# Substitutions in an antibody Fv against a ubiquitin-like domain-containing protein

The target is a ubiquitin-like domain-containing protein from Eumetazoa. Its site spans helices, strands and loops, mixing aromatic and proline rings with charged side chains.

Target: MSDRGVLTVRLVRSFEHRNFKPVVYKDVSLDQTVEEFVTFIKRDVSERAGLPPPFKKFDYDTLKIIHQPHGAKTNELVMSLEDDEQLILRNHCRLRTCGVANETELAFFRMEDYKRFKADPHTEW

Starting Fv: VH: QVQLVQSGAEVKKPGASVKVSCKAFGYTFTDYFMHWVRQAPGQGLEWVGWINPKKGATKYAQKFQGRVTMTRDTSISTAYMELSRLRSDDTAVYYCARLPDEMVFTDSSVWGQGTMVTVSS VL: DIQMTQSPSSVSASVGDRVTIACRASQDVFGLLNWYQQRPGKAPQLLIYADDELASGVPSRFSGSGSGTDFTLTINSLQPEDFATYYCQQDLGRHSTFGGGTKLEIK

The two are predicted to dock like this:
């Protein structure tokens, strides 16, 4: 299989309001590190046409696998609150080693916001 | 034309309640949160709260918690704000407004004309 | 709650002047800092959204700048209709807060 894939990154501004926007990246090296991919996403988002300005001005810091195509069935919620140990990507890990494959969907959010939401998971939207 | 039309001025005695209405025109009412903002005579703007017209969820400024209730009727595109146990310092113009917020990004605001609520003995 | 501090509380200026108004948040507002103009006897109107984006229909003499916690509204070449009260607002989802306002008066 190719060492490259198509990934969907869900930019999450808030969990309580389900305020997110998907961005699709084609031809992504799965052999790069999580830290390299985070840096790339942040640069792309800051310049991306069609993305509302508040999405460009948010300090996303954490990637988590939402959906693992071809190997997982994860379709009930926008983002699962479970399995953080396995699904949150670690900075020095390579995408492939962290479980990222072609057609994987990732959430990109602030960990502080995620922790707050997990402590009191209410949605307002 | 996008607009918000509010109910008319109210004069109330201390201890009473008031319910202000805000009817939306020219846009999909359930696609945007509705904010309520008040302004006492000669004073600045004070946020009261918001309502999600789709789900009915609300958030109130702590100052109004326990005294304010925001509701809506989606069949007539109308939001309501009820303030109870009125005091003289609740005398203000009350606005409904559609504002740029976390939930829905917009490049404009829409304000109702304001509803003067006067609380006096 | 996020507290919003505006300064100055009032300013006197002449038509044609350049005026700046400051707004400070007690914590990061993440691109949801708005500015409003309120003319006497009127409802407020949006001037700037998302820290520095010009709202629809607003003249280019208005501009916003800053990020994080420190923000500035600038009005270049004041016009007679610009004498009003200006408010910053943070709208970070869970709670919204307005600044105390800055009254811009004709000298």
């Amino acid at each position: 299989m190719s060492d490259r894939g198509v990934l969907t990154v869900r930019l999450v501004r808030s969990f309580e309001h389900r305020n997110f926007k998907p961005v699709v990246y084609k031809d992504v090296s799965l052999d790069q590190t999580v830290e390299e991919f985070v840096t790339f996403i942040k640069r792309d988002v800051s310049e991306r046409a069609g993305l509302p300005p508040p999405f460009k001005k948010f300090d996303y810091d954490t990637l988590k696998i939402i959906h693992q195509p071809h190997g997982a069935k994860t379709n009930e919620l926008v983002m699962s609150l479970e399995d953080d140990e396995q699904l949150i990507l670690r900075n020095h890990c390579r995408l492939r080693t962290c479980g990222v494959a072609n057609e994987t969907e990732l959430a990109f959010f602030r960990m502080e916001d995620y922790k707050r939401f997990k402590a009191d998971p209410h949605t307002e939207w | 034309q996008v607009q918000l039309v509010q109910s008319g001025a109210e004069v109330k005695k201390p201890g009473a309640s008031v319910k202000v209405s805000c009817k939306a025109f020219g846009y999909t009412f359930t696609d945007y949160f509705m904010h309520w903002v008040r302004q006492a005579p000669g004073q600045g703007l004070e946020w009261v709260g918001w309502i999600n017209p789709k789900k009915g969820a609300t958030k109130y400024a702590q100052k109004f918690q326990g005294r304010v209730t925001m509701t809506r009727d989606t069949s007539i595109s109308t939001a309501y704000m009820e303030l109870s146990r009125l005091r003289s310092d609740d005398t203000a113009v009350y606005y409904c407004a559609r504002l740029p917020d976390e939930m829905v990004f917009t490049d404009s605001s829409v304000w109702g004309q304001g509803t003067m609520v006067t609380v006096s003995s | 709650d996020i507290q919003m501090t505006q300064s100055p509380s009032s300013v006197s200026a002449s038509v044609g002047d350049r005026v700046t108004i400051a707004c400070r948040a007690s914590q990061d507002v993440f691109g949801l800092l708005n500015w409003y103009q309120q003319r006497p006897g009127k409802a407020p109107q949006l001037l700037i959204y998302a820290d520095d984006e010009l709202a629809s229909g607003v003249p280019s003499r208005f501009s916003g700048s800053g990020s994080g916690t420190d923000f500035t509204l600038t009005i270049n070449s004041l016009q007679p209709e610009d004498f009003a009260t200006y408010y910053c607002q943070q709208d970070l989802g869970r709670h919204s807060t307005f600044g105390g306002g800055t009254k811009l008066e004709i000298k």

Numbering is sequential along each chain, and binder residues are marked heavy or light. The target site includes R13, H17 and N19, the stretch from P53 to D59, R110, and the terminal residues T123 to W125. All structures and binding outcomes are predictions from modeled interfaces, not measurements. Each round modifies the baseline, the best design so far.

Round 1. Light F30Y adds a hydroxyl to a CDR-L1 ring that rests against target F58, D59 and R110, at a position with a backbone hydrogen bond to R13. The substitution is predicted to be tolerated, without clear gain, and is not kept. Tyrosine preserves these contacts and adds a hydrogen bond to target R110, which may only repay the cost of desolvating the hydroxyl.

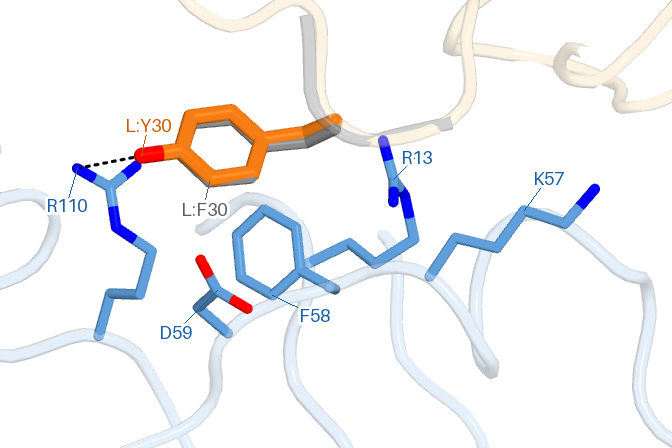
Light F30Y, with the old side chain in gray, the new one in orange, and target R13, F58, D59 and R110 in blue. These views use one predicted model apiece and draw its polar contacts as dashes; the description keeps to bonds found in a majority of the models.

Round 2. Heavy F33Y + F105Y adds hydroxyls to rings that contact target H17 and the P52 to P54 prolines, respectively. The pair underperforms in silico and is dropped. The variant cannot be placed reliably on the target. A polar group may suit the prolines poorly, but either substitution could be responsible.

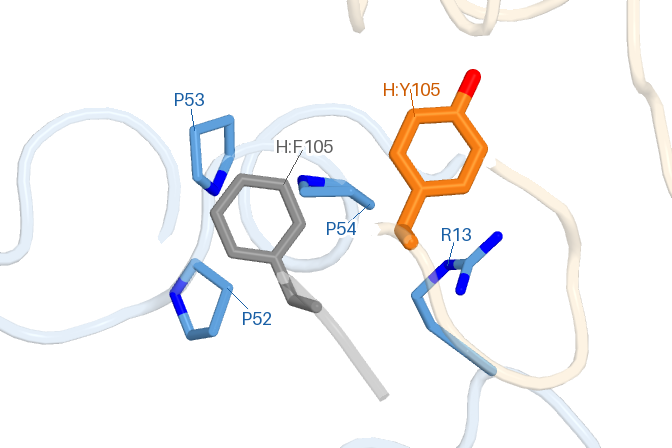
Heavy F105Y beside target R13, P52, P53 and P54.

Round 3. Light A50P replaces a CDR-L2 alanine that lies against target P54 and makes a backbone hydrogen bond to K57. The variant is predicted to bind far more weakly, so alanine stays. No dependable binding geometry emerges. Proline restricts the backbone and lacks an amide hydrogen, so it plausibly distorts this turn.

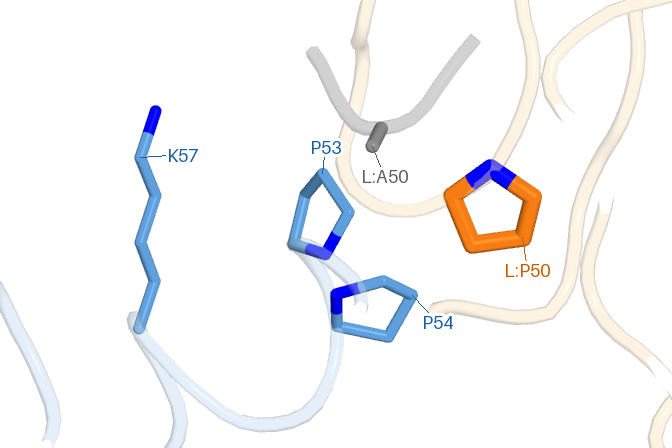
Light A50P near target P53, P54 and K57.

Round 4. Heavy N52D + E102D alters an asparagine that grazes target W125 and a glutamate that forms a salt bridge with R13, contacts S14 and makes a backbone hydrogen bond to N19. The combination is predicted to be severely damaging and is discarded. Its contacts are uncertain. The shorter acid may fail to reach target R13, although the new charge at heavy 52 could also contribute.

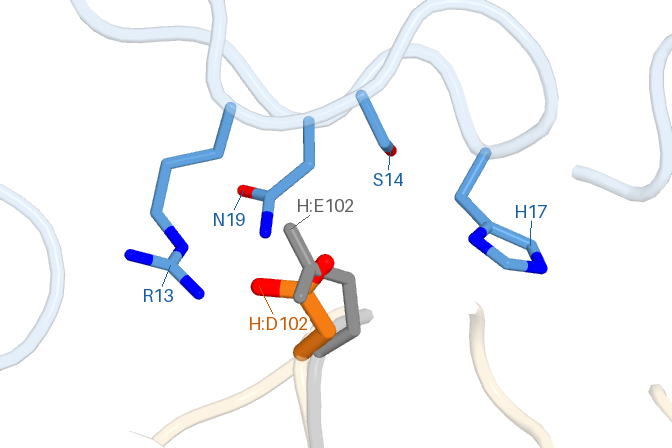
Heavy E102D, overlaid on the earlier design's pose, with target R13, S14, H17 and N19.

Round 5. Heavy D31N + F105I changes an aspartate with no persistent target contact and the CDR-H3 ring covering target P52 to P54. This design is expected to be a much weaker binder, and the baseline stands. The model gives no trustworthy arrangement. Branched isoleucine may cover the prolines less well than a flat ring, but its effect is not isolated.

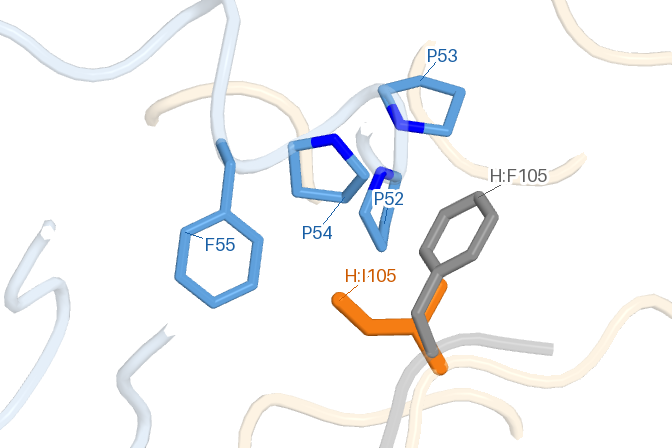
Heavy F105I beside target P52, P53, P54 and F55.

Round 6. Light L92W enlarges a CDR-L3 residue that makes no lasting contact with the target. The variant outperforms the baseline in silico and replaces it. Tryptophan reaches target F58, and heavy M103 gains contact with target W125. The added nonpolar packing probably outweighs a new like-charge approach between light D28 and target D59.

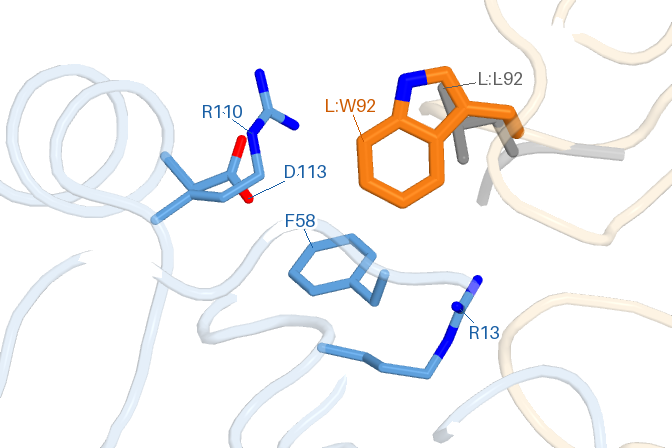
Light L92W among target R13, F58, R110 and D113.

Round 7. Heavy E102Y removes the glutamate that now pairs with target R13, touches S14 and H17, and hydrogen bonds to N19. Predicted binding is far weaker, and glutamate is retained. No reliable pose is found. Losing the charge partner of target R13 while adding a bulky ring is a likely cause.

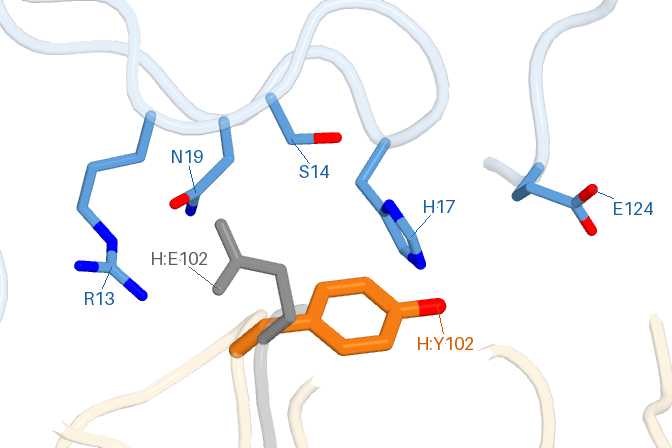
Heavy E102Y with target R13, S14, H17, N19 and E124.

Round 8. Light F30S puts a small polar residue in place of the ring against target F58, D59 and R110. It underperforms heavily in silico and is set aside. The new interface is unresolved. Since tyrosine is tolerated here, the position appears to need the broad surface of a ring.

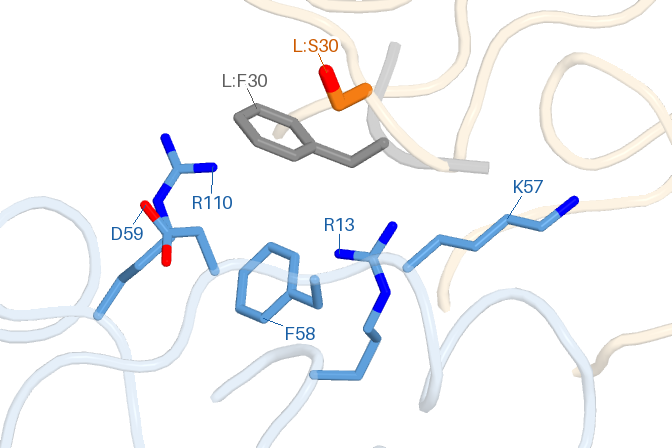
Light F30S facing target R13, F58, D59 and R110.

Round 9. Heavy F105W + light G31Y enlarges a ring touching target R13, P52, P54 and F55, and a glycine that only brushes P54 and K57. The pair is predicted to be damaging and is not adopted. Tryptophan covers the prolines, while tyrosine contacts target P54, K57 and F58 and hydrogen bonds to D59. However, the Fv shifts. Light E53 gains a salt bridge to target K57, but heavy F33 and W50 lose target H17, and heavy K55 loses target W125. The added bulk seems to favor light-chain contacts at the heavy chain's expense.

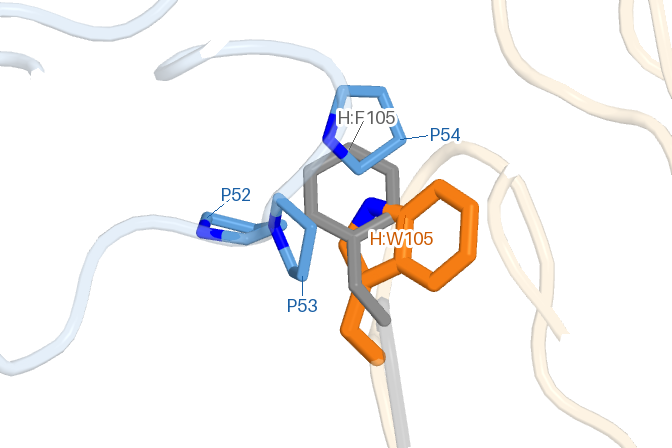
Heavy F105W at target P52, P53 and P54, with the old binder overlaid on the new pose.

Round 10. Heavy D101F exchanges a CDR-H3 aspartate lacking stable target contact for an aromatic residue. The design is predicted to bind more tightly and becomes the baseline. Phenylalanine settles against target H17 and heavy M103 reaches target N19, while heavy W50 loses target H17 and heavy E102 loses target S14 and H17. The new ring may be a better packing partner for the histidine.

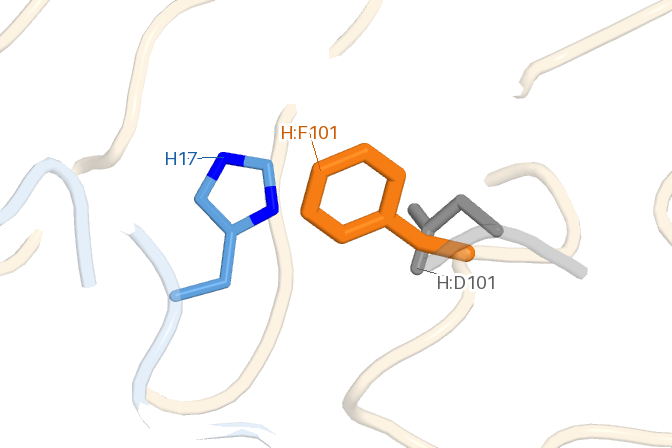
Heavy D101F next to target H17.

Round 11. Light E53R reverses the charge of a CDR-L2 residue lying against target P53. A much weaker binder is expected, so the baseline is unchanged. The variant has no well-defined placement, and the proline contact alone does not explain the result. Repulsion from target K57 is one possibility.

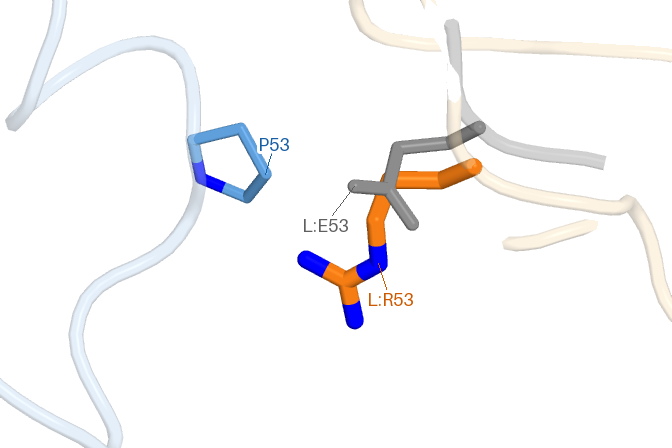
Light E53R next to target P53.

Round 12. Heavy F33Y, now alone, modifies a ring that contacts target W125 in this baseline. It underperforms in silico and is not carried forward. Tyrosine touches target H17 and W125 and hydrogen bonds to H17 and the E124 backbone, while heavy W50 regains target H17. These gains do not account for the outcome, though burying the hydroxyl may cost more than its bonds return.

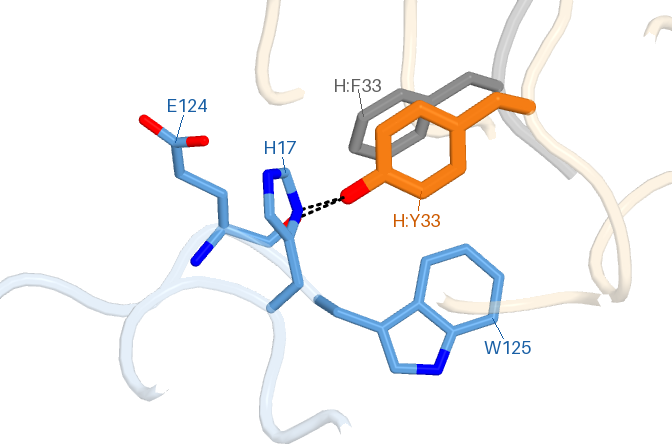
Heavy F33Y among target H17, E124 and W125.

Round 13. Heavy A57N + light F30Y changes a CDR-H2 alanine in marginal contact with target E124 and the ring against target F58, D59 and R110. Together they are predicted to be advantageous, and both enter the baseline. Asparagine hydrogen bonds to the target E124 backbone, and tyrosine keeps its packing while bonding to D59 and R110. Heavy K55 and V104 lose packing against target W125. The new hydrogen bonds probably help. The neutral result of round 1 hints at a role for asparagine, but the background differs, so neither substitution earns sole credit.

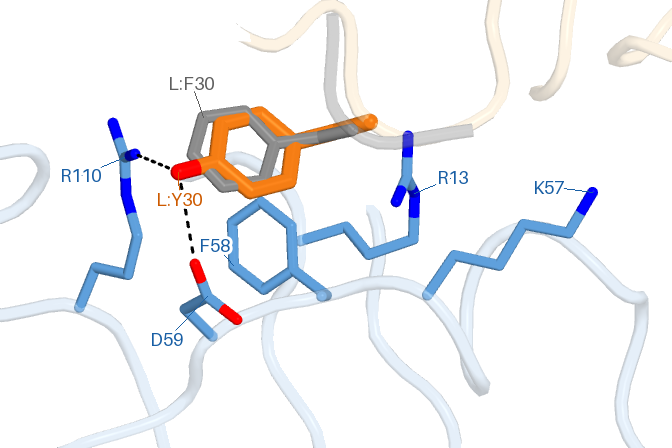
Light F30Y with target R13, K57, F58, D59 and R110.

Round 14. Light D51W replaces a CDR-L2 aspartate that forms a salt bridge with target K57. The substitution is predicted to be highly damaging and is rejected. Tryptophan merely rests against the lysine, and the Fv moves. Heavy F105 gains proline contacts and light D28 pairs with target R110, but heavy F33 loses target H17, and heavy W50 and N52 lose target E124. The lost charge pair and the displacement probably both matter.

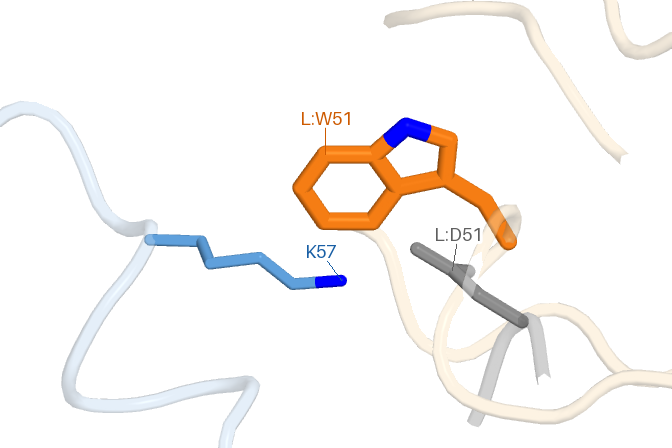
Light D51W beside target K57.

Round 15. Light D91G removes a CDR-L3 side chain with no consistent target contact. The variant is predicted to bind more weakly, and aspartate remains. Glycine makes no steady contact either. Heavy E102 gains contacts with target S14 and H17, but heavy F101 loses target W125, heavy M103 loses target N19, and light Y30 loses its hydrogen bond to target D59. The aspartate may support the neighboring loops indirectly.

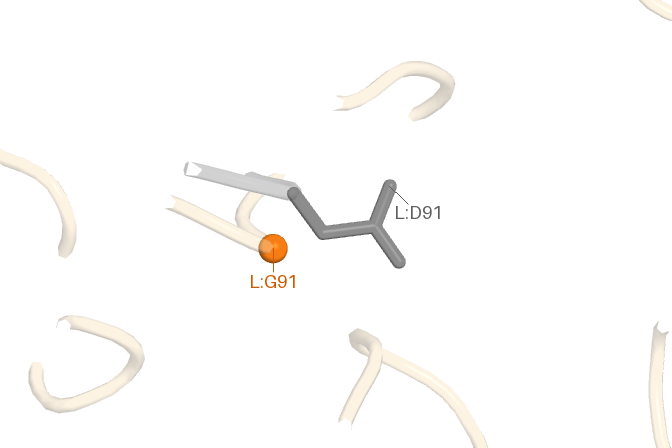
Light D91G, with no target residue close enough to be drawn.

The best design comes from round 13 and carries heavy A57N + D101F and light F30Y + L92W. It is predicted to bind far more tightly than the start, with a confidently modeled interface.

Final Fv: VH: QVQLVQSGAEVKKPGASVKVSCKAFGYTFTDYFMHWVRQAPGQGLEWVGWINPKKGNTKYAQKFQGRVTMTRDTSISTAYMELSRLRSDDTAVYYCARLPFEMVFTDSSVWGQGTMVTVSS VL: DIQMTQSPSSVSASVGDRVTIACRASQDVYGLLNWYQQRPGKAPQLLIYADDELASGVPSRFSGSGSGTDFTLTINSLQPEDFATYYCQQDWGRHSTFGGGTKLEIK

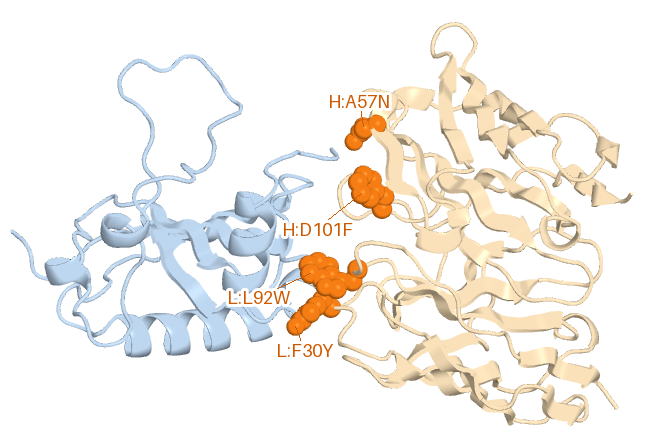
The final complex, with the target pale blue, the binder pale orange, and side chains that differ from the start as orange spheres.

Against this target, the predictions favor aromatic packing alongside specific charge pairs. Target F58 takes rings at light 30 and 92, while target H17 and W125 are covered by a nonpolar group of heavy F33, F101 and M103, with heavy F101 finally resting on target W125. Glutamate at heavy 102 and aspartate at light 51 complement target R13 and K57. Target E124 pairs with heavy K59 and offers its backbone to heavy N52 and N57.

The predictions disfavor replacing those acids with bulky rings, shrinking light 30 to serine, or adding a hydroxyl at heavy 33. They also argue against proline at light 50, arginine at light 53 and glycine at light 91. Phenylalanine is the safest choice at heavy 105, although its alternatives appear only in paired substitutions. New contacts seem most useful when they leave the existing pose intact.